Side-chain replacements in a minibinder against 8-oxo-dGTP diphosphatase

The target is 8-oxo-dGTP diphosphatase from Bacillaceae, with the sequence: MPEGCFHLVVRAWVKNDKDEILLSKRHPNKPFGGYWENTGGSAIQGENSIQAVLREVSEEIGLQLDSEEGKLILQQTKNVSHQDIWLFRSNVAIEELSFQEDEVVDAMWVNKDKYDEMQNKGLIVPTISMFSAW

The starting minibinder has the sequence: HHYLALLKQDVDNETYIENIVRIIREYRGLDADEFRRLHSRLMRFAAQKLDEKEMERIHAIYEKIKAEQ

All structures and binding effects described here, however plausible, are computed predictions rather than measurements.

The first mutant replaces E with H at position 52, in the binder's fourth helix. Its engagement with the target likely fades relative to the starting design, which remains the parent. E52 forms a salt bridge with target R11, hydrogen-bonds to target Q83 and rests against target T127, whereas the mutant cannot be placed reliably. A mostly neutral histidine is probably a poor substitute for a carboxylate facing arginine.

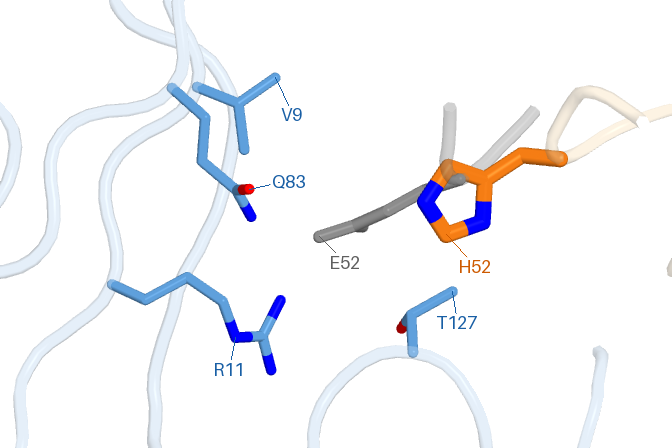
E to H at position 52, with the old side chain gray, the new one orange, and target V9, R11, Q83 and T127 blue. The close-ups each come from a single predicted structure, whose polar contacts are dashed; the text counts only contacts that most of the models share.

The binder bearing D to G at loop position 51 is predicted to engage the target about as tightly as the parent, which is retained. D51 lies against target K78 and N79 and hydrogen-bonds to target N79 and S81. Glycine only grazes K78, while binder E52 loses its bond to target Q83 and binder E54 leaves N79. These polar contacts may add little beyond what water offers.

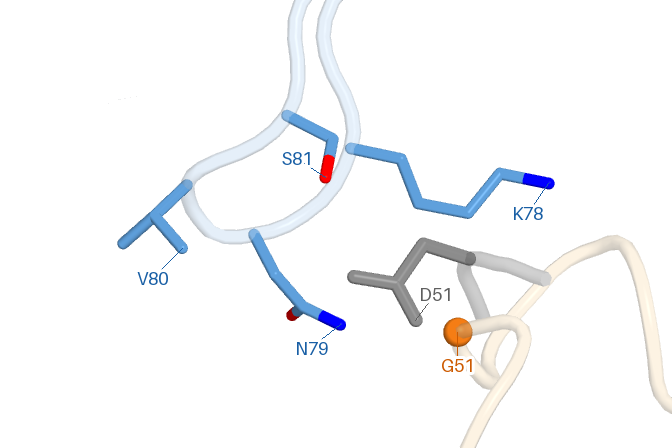
D to G at position 51, beside target K78, N79, V80 and S81.

Benchmarked against the parent, E to K at position 56 ranks far lower for predicted binding and is discarded. In the fourth helix, E56 lies against target P31 and F32; with lysine, no dependable binding geometry emerges. Losing a negative charge near target R26 may contribute, although no salt bridge is modelled there.

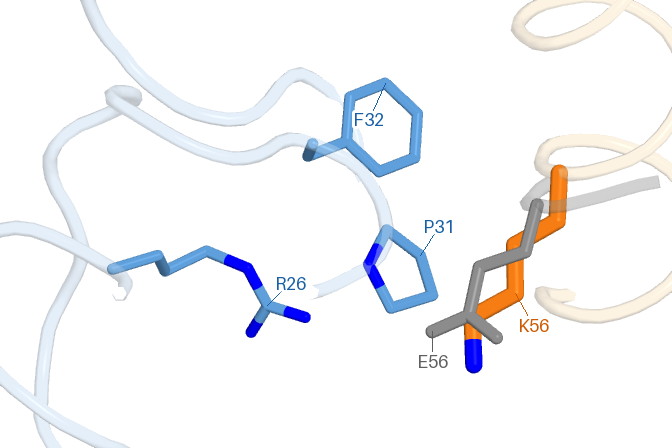
E to K at position 56, beside target R26, P31 and F32.

With S to G at position 40, in the third helix, engagement likely intensifies, and this mutant becomes the parent. Both residues merely brush target G122. However, binder R36 now settles against target G122 and L123, and binder R44 hydrogen-bonds to the backbone of target Q119, while binder D51 and E52 give up some contacts. Removing the side chain may let the helix sit closer to the target.

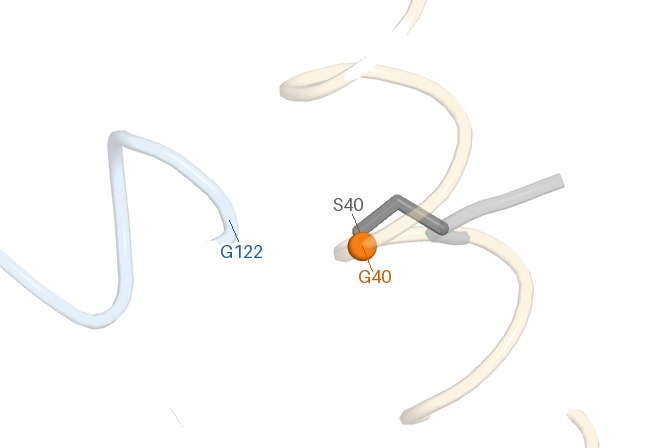
S to G at position 40, beside target G122.

The binder bearing H to F at position 59, in the fourth helix, is expected to engage less tightly than the parent and is set aside. Either ring lies against target F32 and Y35. Binder D51 gains contact with target K78 and N79, but binder M43 loses target F32. An aromatic ring alone seems insufficient, suggesting that histidine's polarity or size matters.

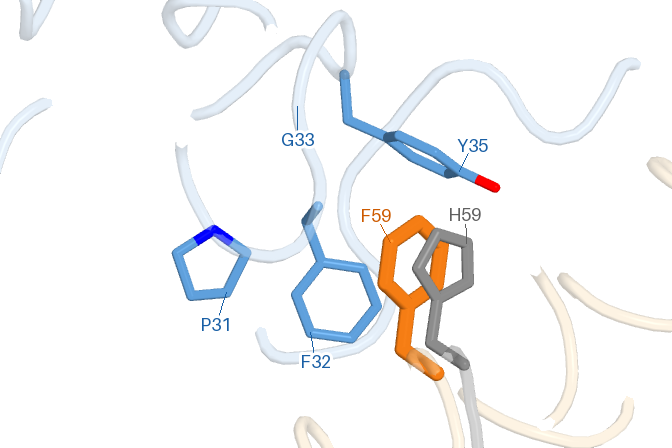
H to F at position 59, beside target P31, F32, G33 and Y35.

Compared with the parent, R to S at position 44 ranks lower for computed binding and is not kept. From the third helix, R44 reaches target Q119 and P126 and hydrogen-bonds to the Q119 backbone. The mutant's placement is uncertain, but serine is presumably too short to span this gap.

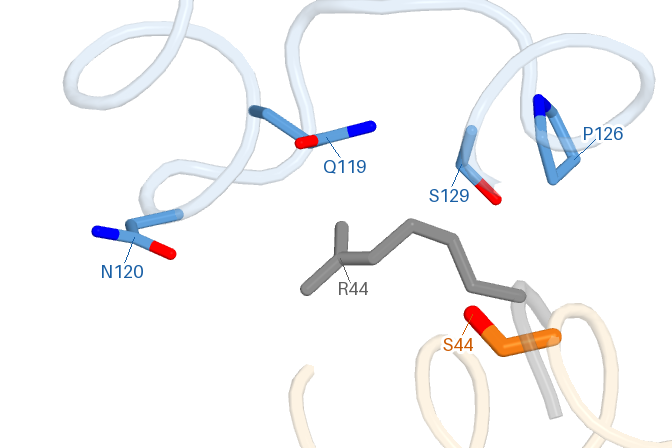
R to S at position 44, beside target Q119, N120, P126 and S129.

With R to E at position 36, in the third helix, engagement likely fades, so the parent stands. R36 hydrogen-bonds to the backbone of target K121 and leans on target G122 and L123. Glutamate makes no lasting contact, and binder R44 also loses its hold on target Q119 and P126. A carboxylate cannot donate hydrogen bonds as arginine does, which may loosen this whole stretch.

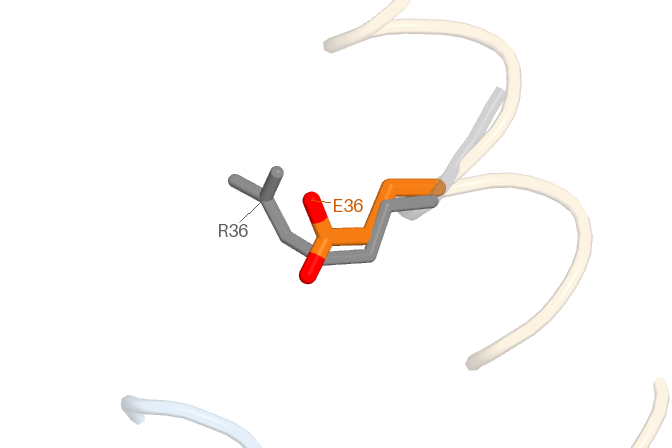
R to E at position 36, with the old binder laid onto the new pose and no target residue near enough to draw.

The binder bearing E to W at position 56 is predicted to engage far less tightly than the parent and is discarded. Glutamate fits against target P31 and F32, whereas tryptophan, like lysine, yields no trustworthy complex. Despite its nonpolar neighbors, the site appears to favor glutamate's shape or charge over a large aromatic surface.

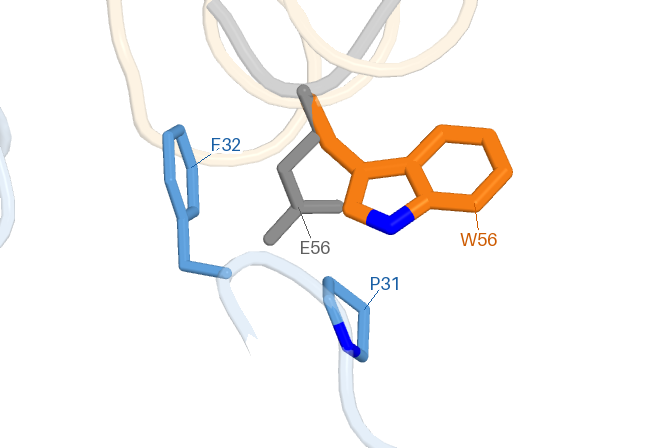
E to W at position 56, beside target P31 and F32.

Benchmarked against the parent, L to F at position 38 ranks higher for predicted binding and is carried forward. Neither residue at this third-helix site touches the target consistently. Binder D51 gains contacts with target K78, N79 and S81, while binder R36 and M43 lose some packing. The larger ring may adjust the binder's own fold, but the contacts do not clearly explain the gain.

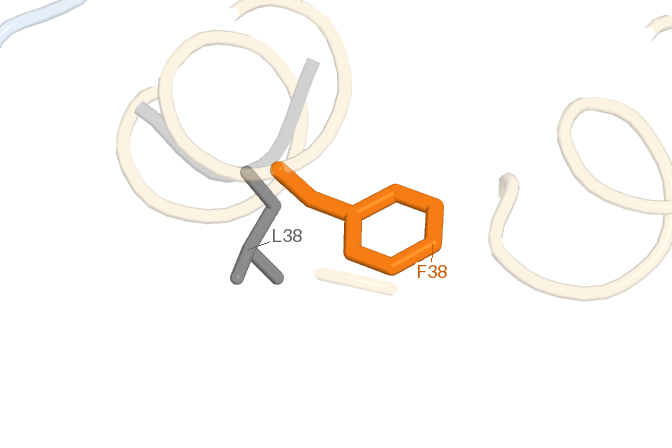
L to F at position 38, with no target residue near enough to draw.

With H to F at position 39, in the third helix, engagement likely intensifies greatly, making this mutant the parent. Histidine only skims target Y35, whereas phenylalanine rests on target F32. Binder H59 gains a hydrogen bond to the F32 backbone and binder R36 returns to target G122 and L123, although binder D51 and E54 lose some contact. A nonpolar ring plausibly helps secure the target loop carrying F32.

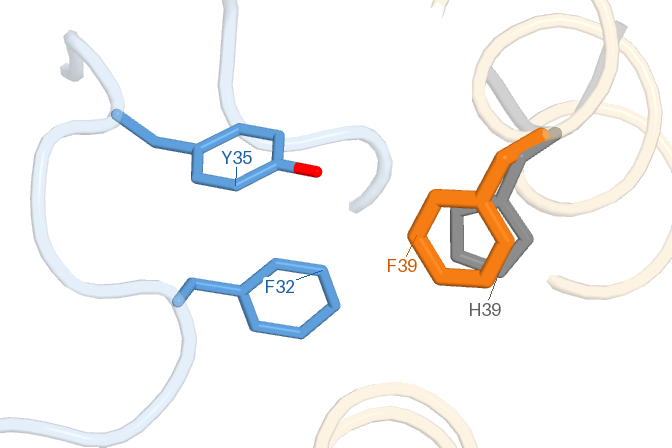
H to F at position 39, beside target F32 and Y35.

The binder bearing Q to E at position 48, in the third helix, is modelled to engage about as tightly as the parent and is not adopted. Glutamine has no stable target contact, and glutamate scarcely reaches target K78, while binder D51 loses its packing against target K78 and N79. An opposite charge near lysine apparently brings no net benefit here.

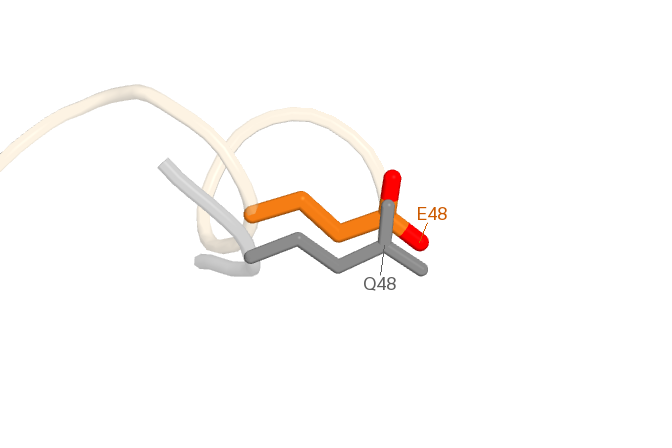
Q to E at position 48, with no target residue near enough to draw.

Set against the parent, L to F at loop position 50 ranks lower for computed binding and is dropped. Both residues only graze target K78, but binder F39 loses target F32 and binder R36 loses target L123. Extra bulk in the loop may shift the third helix, disturbing distant contacts.

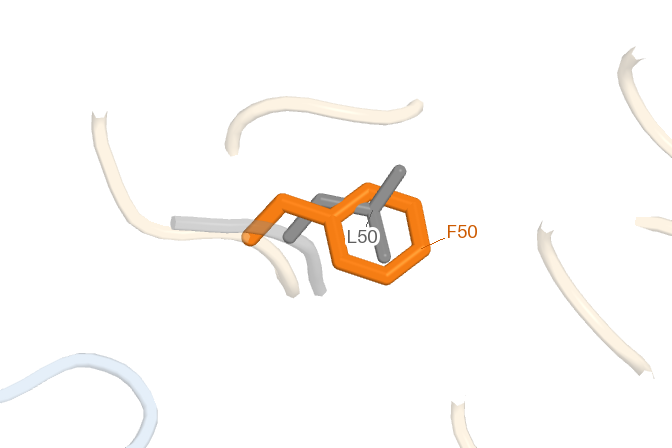
L to F at position 50, with no target residue near enough to draw.

With D to N at position 51, engagement likely remains steady, and the parent is kept. Aspartate lies against target K78 and N79; asparagine hydrogen-bonds to their backbones and touches target K78 and S81, while binder R36 loses target L123. As with glycine, the contacts change to little effect, suggesting that this position needs no charge.

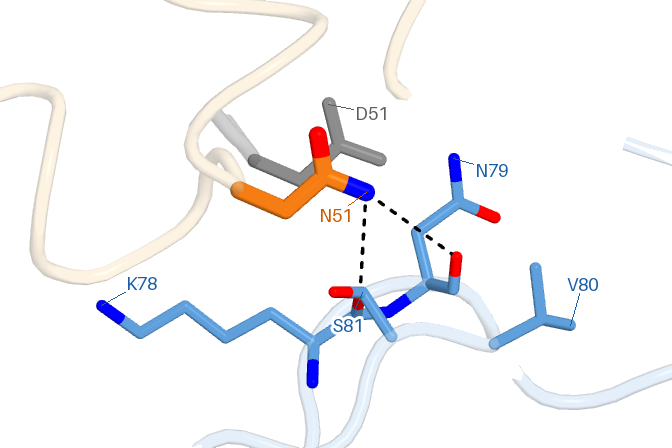
D to N at position 51, beside target K78, N79, V80 and S81.

The binder bearing E to D at position 54, in the fourth helix, is expected to engage about as tightly as the parent, which stays. Glutamate's faint contact with target N79 disappears with the shorter side chain, and binder D51 no longer rests on target K78. Both contacts seem peripheral.

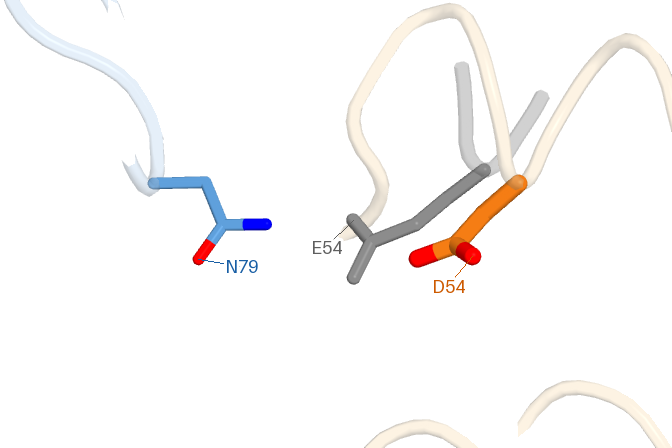
E to D at position 54, beside target N79.

Benchmarked against the parent, M to L at position 43, in the third helix, ranks about equally for predicted binding and is not retained. Methionine touches target P126, and leucine touches both P126 and target F32, while binder R36 loses target L123. Additional nonpolar contact from this position appears to offer no net advantage.

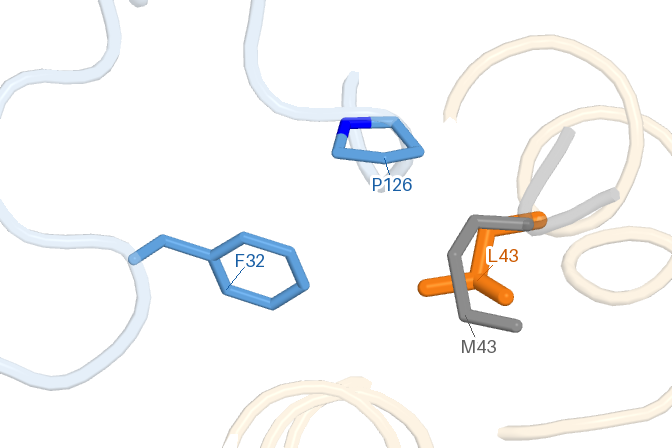
M to L at position 43, beside target F32 and P126.

With H to M at position 59, engagement likely fades sharply, leaving the parent in place. Methionine still lies against target F32 and Y35 but lacks histidine's hydrogen bond to the F32 backbone. Binder R36 also slips from target G122 and L123, and binder D51 from target N79. Together with the phenylalanine replacement here, this suggests that nonpolar packing cannot substitute for a polar ring.

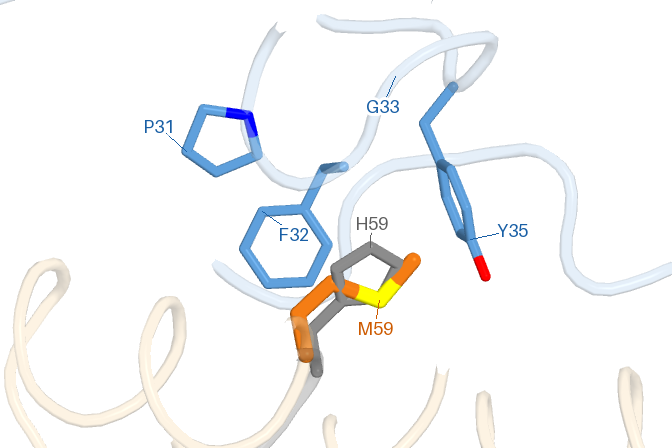
H to M at position 59, beside target P31, F32, G33 and Y35.

The binder bearing M to G at position 43 is predicted to engage more tightly than the parent and replaces it. Methionine's packing against target P126 dwindles to a light touch. Binder R36 trades target K121 and L123 for contact with target Y35 and a hydrogen bond to the backbone of target G122, and binder D51 bonds to target S81. Since leucine makes little difference, removing bulk may be what lets the helix settle more favorably.

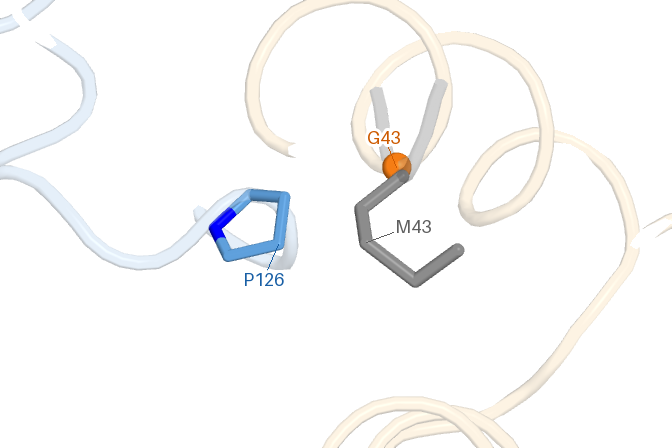
M to G at position 43, beside target P126.

The best design combines L to F at position 38, H to F at position 39, S to G at position 40 and M to G at position 43. It ranks far above the start for predicted binding, and its interface is modelled with confidence. Its sequence is: HHYLALLKQDVDNETYIENIVRIIREYRGLDADEFRRFFGRLGRFAAQKLDEKEMERIHAIYEKIKAEQ

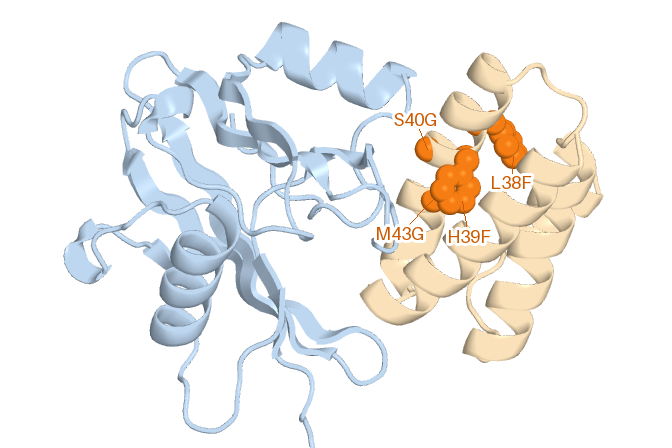
The final complex, with the target pale blue, the binder pale orange and side chains that differ from the start as orange spheres.

The predictions favor a binder that surrounds target F32 with a nonpolar ring at position 39, glutamate at 56 and a hydrogen-bonding histidine at 59, alongside the untested M55. They also favor glutamate at binder position 52, paired with target R11, and long arginines at 36 and 44 that reach the target's Q119 to P126 stretch. Glycine is preferred at binder positions 40 and 43 and phenylalanine at 38, probably through their effects on how the third helix sits, while positions 48, 51 and 54 tolerate the replacements tried. The changes to avoid in the binder, on these predictions, are removing the acids at 52 and 56, giving up either arginine, making position 59 nonpolar and adding bulk at position 50.